Side-chain replacements in a minibinder for a CopG family regulator

The starting design was a 91-residue minibinder modelled against a CopG family transcriptional regulator from a Bacteroidales bacterium. Its first strand paired with the target's C-terminal strand, its first helix lay alongside that pairing, and its other strands and a long loop covered the neighboring sheet. All structures and binding effects here came from computer models, not measurements.

Target sequence: MEKRIGTISIVIYNRAMAERVNKLISCYGDCVLARQGLPFADRGIFIITLVVEASSDKINALTGSLGRLENVEVKSILSKIKTVQS

Starting design: SRLEDRVLREVLRFLEERGYKATVTLIEQPDSLFVLIRADKPIPKSVRRRLAEIASEIFGMPPVKPGEVKEPMMAVFFFPGKFVRRIKEAQ

The two are predicted to dock like this:
Amino acid sequence: MEKRIGTISIVIYNRAMAERVNKLISCYGDCVLARQGLPFADRGIFIITLVVEASSDKINALTGSLGRLENVEVKSILSKIKTVQS
Amino acid sequence: SRLEDRVLREVLRFLEERGYKATVTLIEQPDSLFVLIRADKPIPKSVRRRLAEIASEIFGMPPVKPGEVKEPMMAVFFFPGKFVRRIKEAQ
């Protein structure tokens, strides 16, 4: 399967779910290139954005597993990508 | 955009001048932008700081804290969406 680069934004509405989200992400650690977390502690909302490189099947599996979690929203948005190399 | 092309060029040039073979990827979302770097050897913290400064200066914003990366030869910088709109409009 051809791999693609994309981003997955994960919104967590309950602090207790952050550990479960992190455990799920670690199951796909091979395809997660980078992650950025943004805490909104005053509102009890946490946002994790992942940069992934994986087949569509793997991306769908990860987003599906995350999306089944209570108090978790997942958005997978195809990105406009521009690359240069030496 | 001219700023995006400039960031890609200047970041790659900085890395090449220091002996890196690297790929610089710009990942554009509707309301955010990431600069992802993958190099042939580890990127020290001092070099990551300089790269963040280069990109931030070109985009006209303060550097954000670097994200966590899978391997030490990678770096990522996140730029929030209100600045992305300004970058697109600067064309």

Each variant was built on, and compared with, the current lead, the best design up to that point. Residues belong to the binder unless marked as the target's.

The first variant changed leucine 8 to lysine and arginine 38 to serine. Predicted affinity fell sharply, and no reliable pose emerged. Leu8, in the first helix, had rested against target Lys82 and Val84, while Arg38, in the second strand, had formed a salt bridge with target Glu53. Placing a positive charge beside a lysine and removing a charge pair could each have hurt.

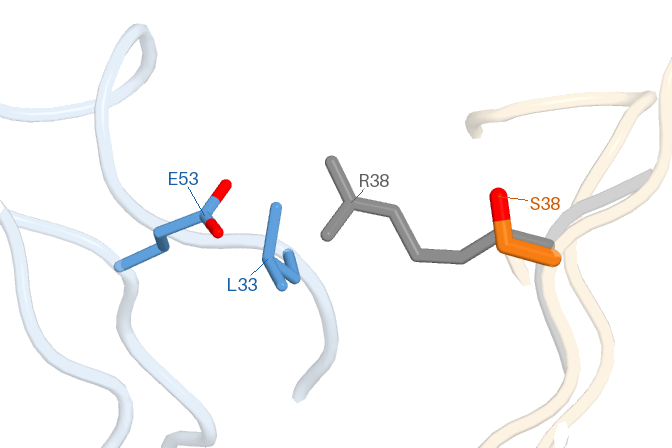
Arginine 38 to serine, laid onto the earlier pose near target Leu33 and Glu53, with the old side chain gray, the new one orange and target residues blue. Only one of the repeated predictions is pictured each time, with dashes for its possible hydrogen bonds; the text goes by what most predictions agree on, which may be fewer bonds.

Changing alanine 22 to glutamate and arginine 38 to glutamate was predicted to destabilize the complex severely. The binder's placement was again uncertain. Ala22, in the first strand, had held target Ser86 through backbone hydrogen bonds, which most side chains permit. The charge reversal facing target Glu53 was therefore the likelier culprit.

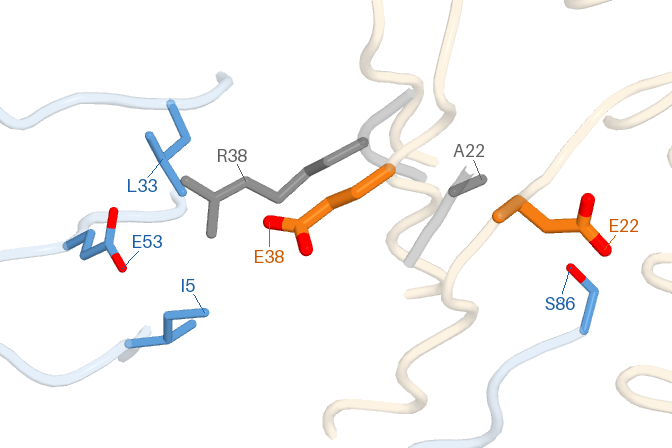
Alanine 22 to glutamate and arginine 38 to glutamate, with target Ile5, Leu33, Glu53 and Ser86.

With alanine 22 to serine and glutamate 28 to tryptophan, predicted affinity held steady. Both first-strand positions kept their backbone bonds. Trp28 spread over target Lys80, Ile81 and Lys82, but Val24 stopped packing against target Val84, so the extra surface may have been offset.

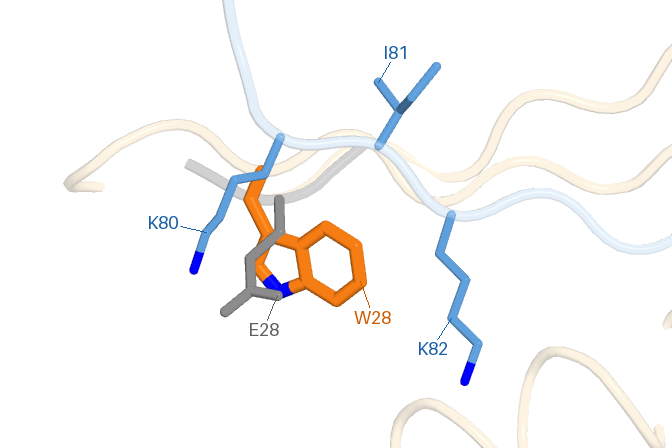
Glutamate 28 to tryptophan, with target Lys80, Ile81 and Lys82.

The variant carrying valine 24 to phenylalanine and arginine 38 to glutamine was expected to be a weaker binder. It had no dependable pose. Val24 had paired with and packed against target Val84, where a ring might crowd the strands, and neutral glutamine could not reproduce the salt bridge to target Glu53.

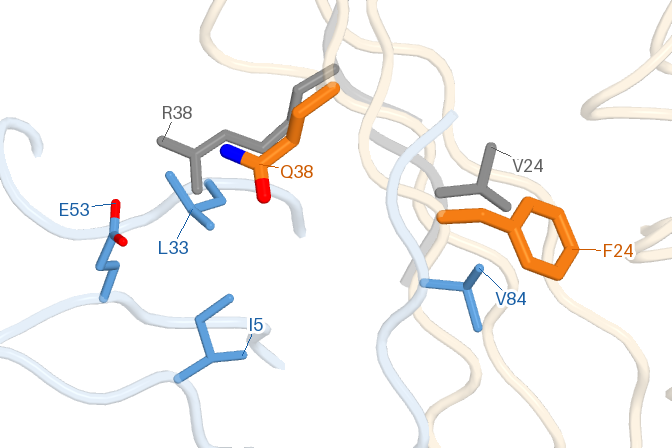
Valine 24 to phenylalanine and arginine 38 to glutamine, with target Ile5, Leu33, Glu53 and Val84.

Leucine 8 to tyrosine, together with glycine 67 to leucine, left predicted affinity about the same. Tyr8 preserved the packing and hydrogen-bonded to the backbone of target Lys82, though Asp5 lost its salt bridge to that lysine. In the long loop, Leu67 exchanged a backbone bond to target Gln36 for packing along target Ala34, Arg35 and Gln36. Gains and losses apparently balanced.

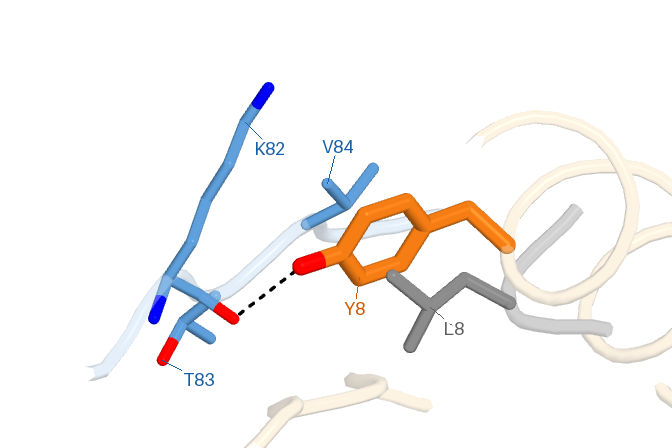
Leucine 8 to tyrosine, with target Lys82, Thr83 and Val84.

Replacing arginine 9 with glutamine and lysine 65 with glycine was predicted to stabilize the complex, and this variant became the current lead. Position 9, in the first helix, had no lasting target contact before or after, and loop position 65 only grazed target Gln36. Phe34 newly packed against that glutamine, but the contacts did not really explain the gain.

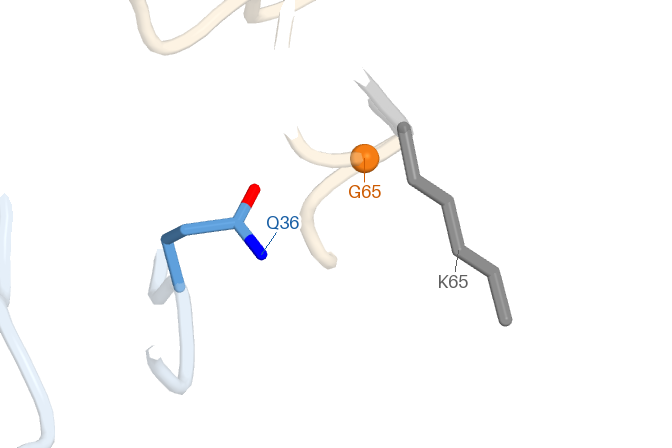
Lysine 65 to glycine, with target Gln36.

Next came leucine 26 to asparagine and phenylalanine 78 to leucine, and predicted affinity fell. Asn26 retained the backbone pairing with target Lys82, and Leu78, in the third strand, still met target Gln36 and Leu38. With the same partners in place, the cause was unclear, although asparagine generally favors strands less than leucine does.

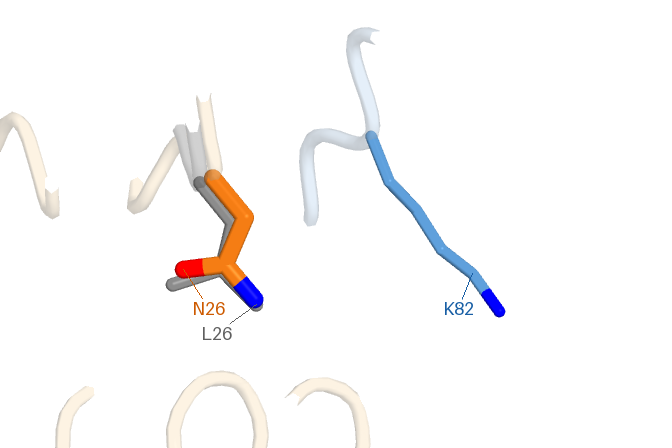
Leucine 26 to asparagine, with target Lys82.

Aspartate 5 to serine with glutamine 29 to tryptophan gave what was expected to be a far weaker binder. Ser5, in the first helix, scarcely reached target Lys82, ending the salt bridge. In the first strand, Gln29 had hydrogen-bonded to target Thr7 and Ser9, whereas tryptophan merely packed against them and target Ser76. Either loss of polar pairing could have mattered.

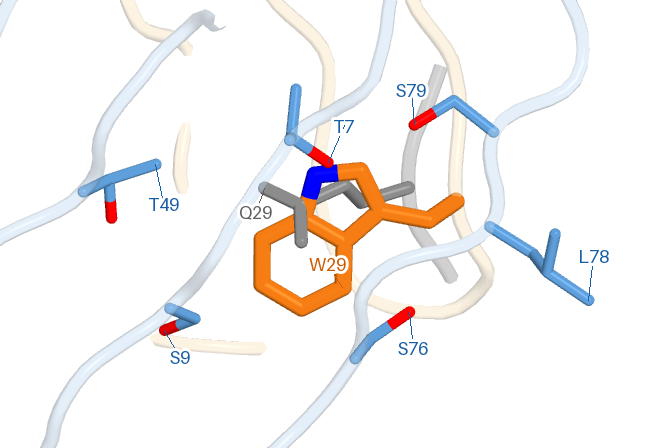
Glutamine 29 to tryptophan, with target Thr7, Ser9, Thr49 and Ser76.

Predicted affinity rose with leucine 26 to isoleucine and phenylalanine 34 to histidine, and both were carried forward. Ile26 kept the backbone bond to target Lys82, and its branched side chain is well suited to strands. In the second strand, His34 gave up phenylalanine's contact with target Gln36, still packed on target Thr7 and Val51, and hydrogen-bonded to target Thr49. A polar ring plausibly suited this partly hydroxyl-bearing surface.

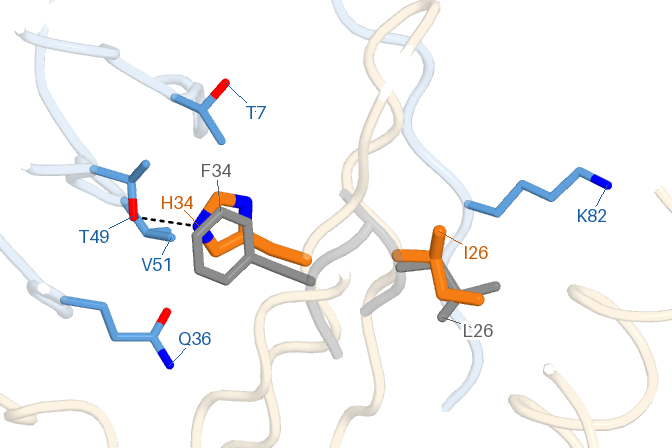
Phenylalanine 34 to histidine and leucine 26 to isoleucine, with target Thr7, Gln36, Thr49, Val51 and Lys82.

Changing isoleucine 27 to methionine and histidine 34 back to phenylalanine was predicted to destabilize the complex. Met27, in the first strand, stayed on target Ile5 and Val51 and reached target Ser79, but left target Thr7 and Ile81. Phe34 could not hydrogen-bond to target Thr49. Both changes may have loosened the fit.

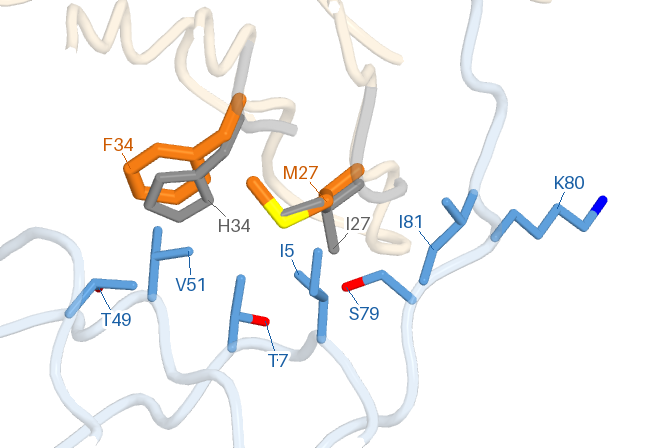
Isoleucine 27 to methionine and histidine 34 to phenylalanine, with target Ile5, Thr7, Thr49, Val51 and Ile81.

After valine 64 to leucine and phenylalanine 77 to serine, predicted affinity dropped steeply. The models offered no trustworthy pose. Val64, in the loop, had packed on target Leu38, while Phe77, in the third strand, had only brushed target Gln36. Losing that ring might have undermined the binder's own fold, though the larger leucine could also have fitted poorly.

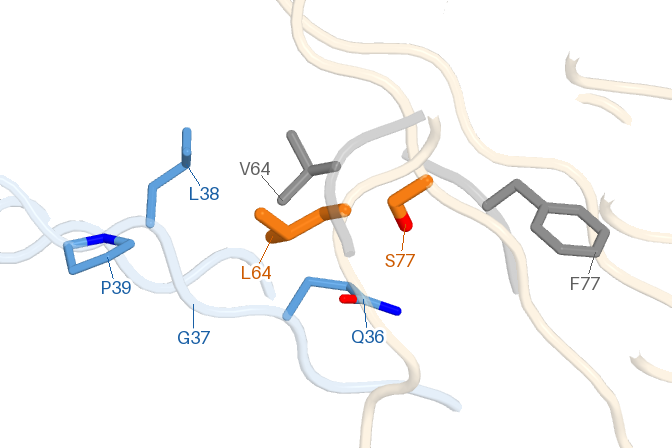
Valine 64 to leucine and phenylalanine 77 to serine, with target Gln36, Gly37, Leu38 and Pro39.

The pairing of leucine 8 to lysine with valine 64 to alanine was expected to be a much weaker binder. Lys8 made no stable target contact, and its helix neighbors suffered: Asp5 lost target Lys82, and Leu12 lost target Val84 and Gln85. Ala64 touched target Gln36 instead of Leu38. Since tyrosine had been tolerated at position 8, the helix seemed to need an uncharged packing surface there.

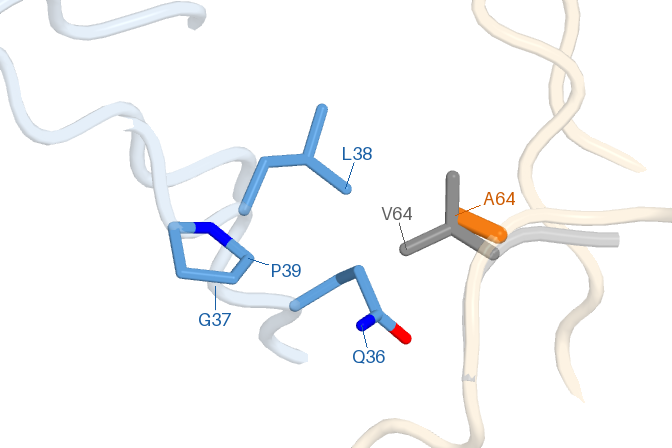
Valine 64 to alanine, with target Gln36, Gly37, Leu38 and Pro39.

Leucine 12 to isoleucine plus histidine 34 to asparagine was predicted to destabilize the complex greatly. Ile12, in the first helix, kept its contacts with target Val84, Gln85 and Ser86. Asn34 hydrogen-bonded to target Thr7 but no longer reached target Thr49 or Val51, suggesting that polarity without a ring was insufficient.

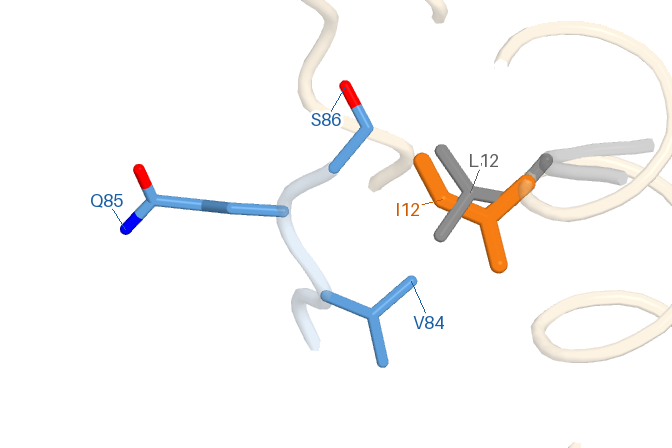
Leucine 12 to isoleucine, with target Val84, Gln85 and Ser86.

With glutamine 29 to glutamate and isoleucine 87 to valine, predicted affinity fell a long way. Glu29 kept hydrogen bonds to target Thr7 and Ser79 but lost the one to the backbone of target Ile77, perhaps because a carboxylate lacks glutamine's donor group. Val87, in the third helix, stayed on target Ile47 but traded target Val11 for Ile45. His34 also lost its hold on target Thr49 and Val51.

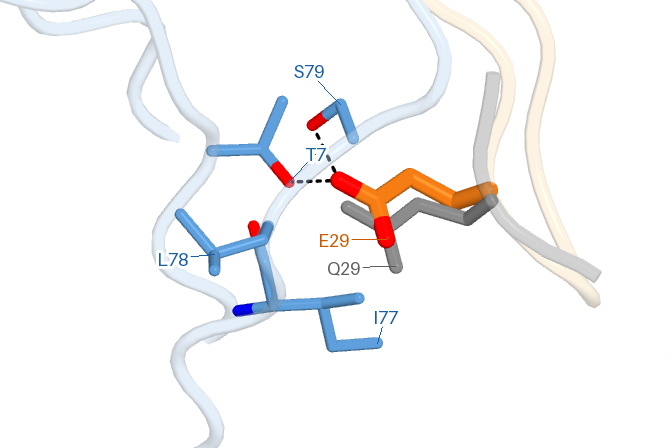
Glutamine 29 to glutamate, with target Thr7, Ile77, Leu78 and Ser79.

A variant with histidine 34 to phenylalanine and glycine 67 to serine was expected to be a weaker binder. Ser67 gained hydrogen bonds to target Gln36, which glycine had hardly touched. Yet, as in the earlier reversion, position 34 lost its hydrogen bond and Phe78 its packing with target Thr49. The repetition pointed toward histidine, although neither variant isolated it.

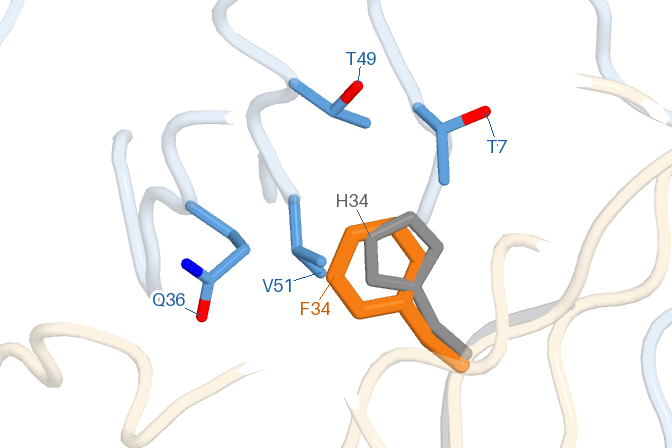
Histidine 34 to phenylalanine, with target Thr7, Gln36, Thr49 and Val51.

Predicted affinity fell when glycine 65 went to arginine and phenylalanine 78 to tyrosine. Arg65 kept a backbone bond to target Gln36, and Tyr78 still lay against target Leu38 and Thr49. These contacts gave no explanation, though the result agreed with the earlier gain on removing a positive side chain from position 65.

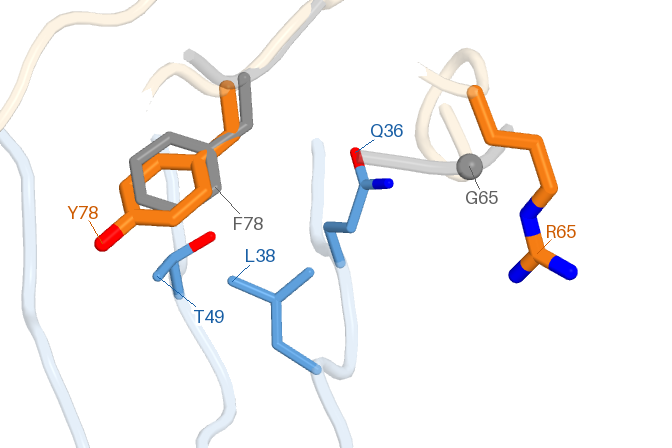
Phenylalanine 78 to tyrosine and glycine 65 to arginine, with target Gln36, Leu38 and Thr49.

Methionine 74 to isoleucine and valine 76 to histidine, both in the third strand, were predicted to stabilize the complex, giving a new current lead. Ile74 remained on target Leu33, while the larger His76 extended from target Ala34 to Val51. Leu36 and Arg38 gained packing on target Val51 and Leu33, respectively. Fuller coverage of this nonpolar patch probably helped, even though His34 now packed against target Thr49 without a hydrogen bond.

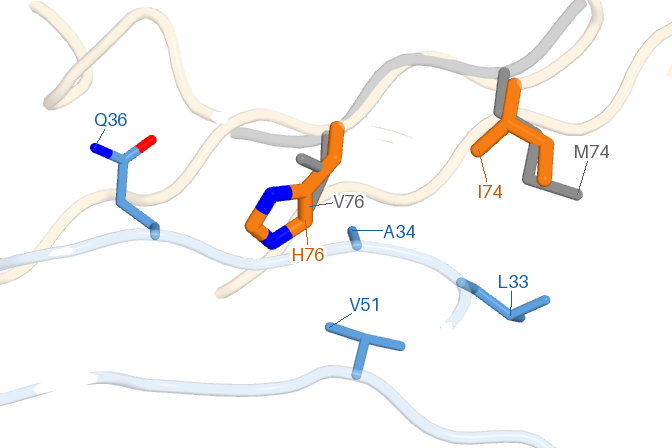
Valine 76 to histidine and methionine 74 to isoleucine, with target Leu33, Ala34, Gln36 and Val51.

Glutamate 4 to valine and alanine 22 to proline made little difference to predicted affinity, and neither was kept. Glu4, in the first helix, had been only marginally near target Lys82, and valine made no lasting contact. Pro22 retained backbone pairing with target Ser86 and packed against it, suggesting that this end of the strand could accommodate proline.

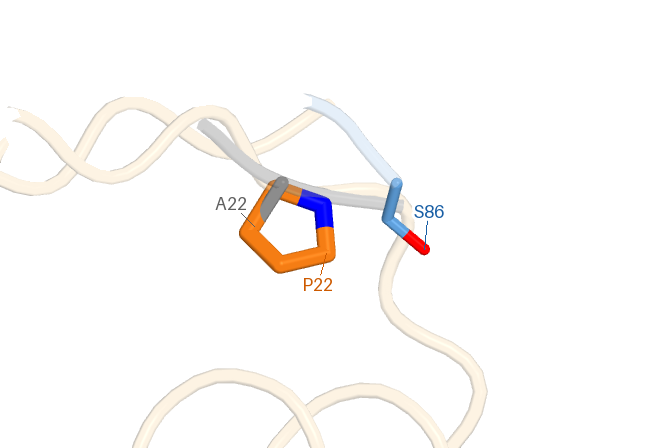
Alanine 22 to proline, with target Ser86.

Replacing glutamate 68 with lysine and phenylalanine 83 with glutamate left predicted affinity essentially unchanged, so the current lead stood. Loop position 68 bonded to target Arg35 through its backbone, which survived the charge reversal. Glu83, in the third helix, gave up phenylalanine's packing on target Leu38 and Ile47, which may thus have been dispensable.

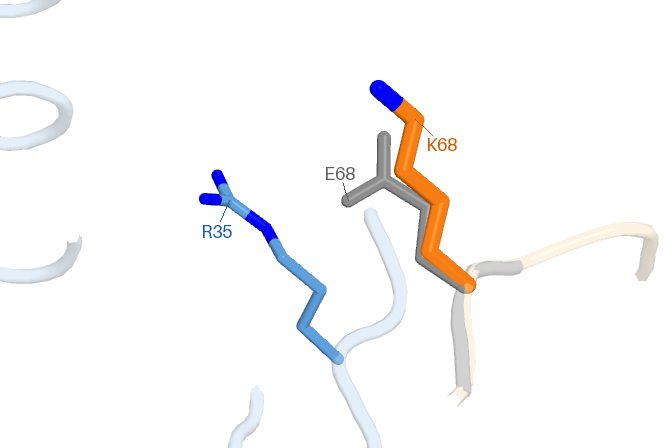
Glutamate 68 to lysine, with target Arg35.

The best design overall carried arginine 9 to glutamine, leucine 26 to isoleucine, phenylalanine 34 to histidine, lysine 65 to glycine, methionine 74 to isoleucine and valine 76 to histidine. It was expected to be a far stronger binder than the starting design, and its interface was modelled with confidence.

Final design: SRLEDRVLQEVLRFLEERGYKATVTIIEQPDSLHVLIRADKPIPKSVRRRLAEIASEIFGMPPVGPGEVKEPMIAHFFFPGKFVRRIKEAQ

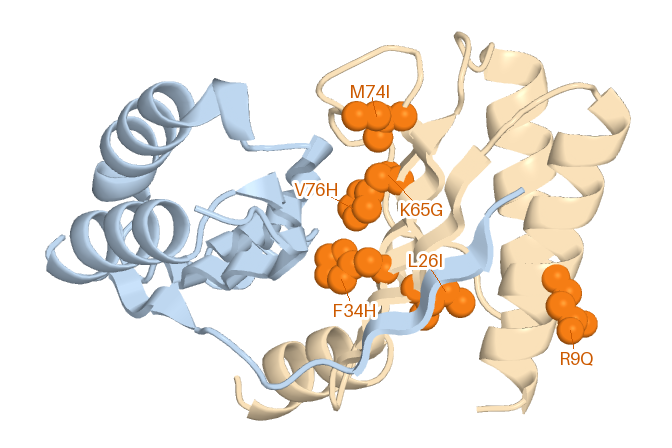
The whole final complex, with the target pale blue, the binder pale orange and side chains that differ from the start as orange spheres.

The predictions favored a binder whose first strand paired with the target's backbone from Lys80 to Ser86, with strand-friendly isoleucines at positions 26 and 27. Beside it, they favored an uncharged packing residue at position 8, with Asp5 facing target Lys82. Across the sheet, the preferred designs had Arg38 opposite target Glu53, a neutral amide at 29, and histidine rings at 34 and 76 around target Val51. Ile74 covered target Leu33, Val64 and Phe78 covered target Leu38, and glycine was preferred at 65.

Because replacements came in pairs, these preferences remained inferences. The predictions argued against lysine at 8, losing arginine at 38, tryptophan or glutamate at 29, and phenylalanine or asparagine at 34. Added contacts alone often brought no predicted gain, so the models favored side chains matched to the local shape and polarity that left their neighbors' contacts largely intact.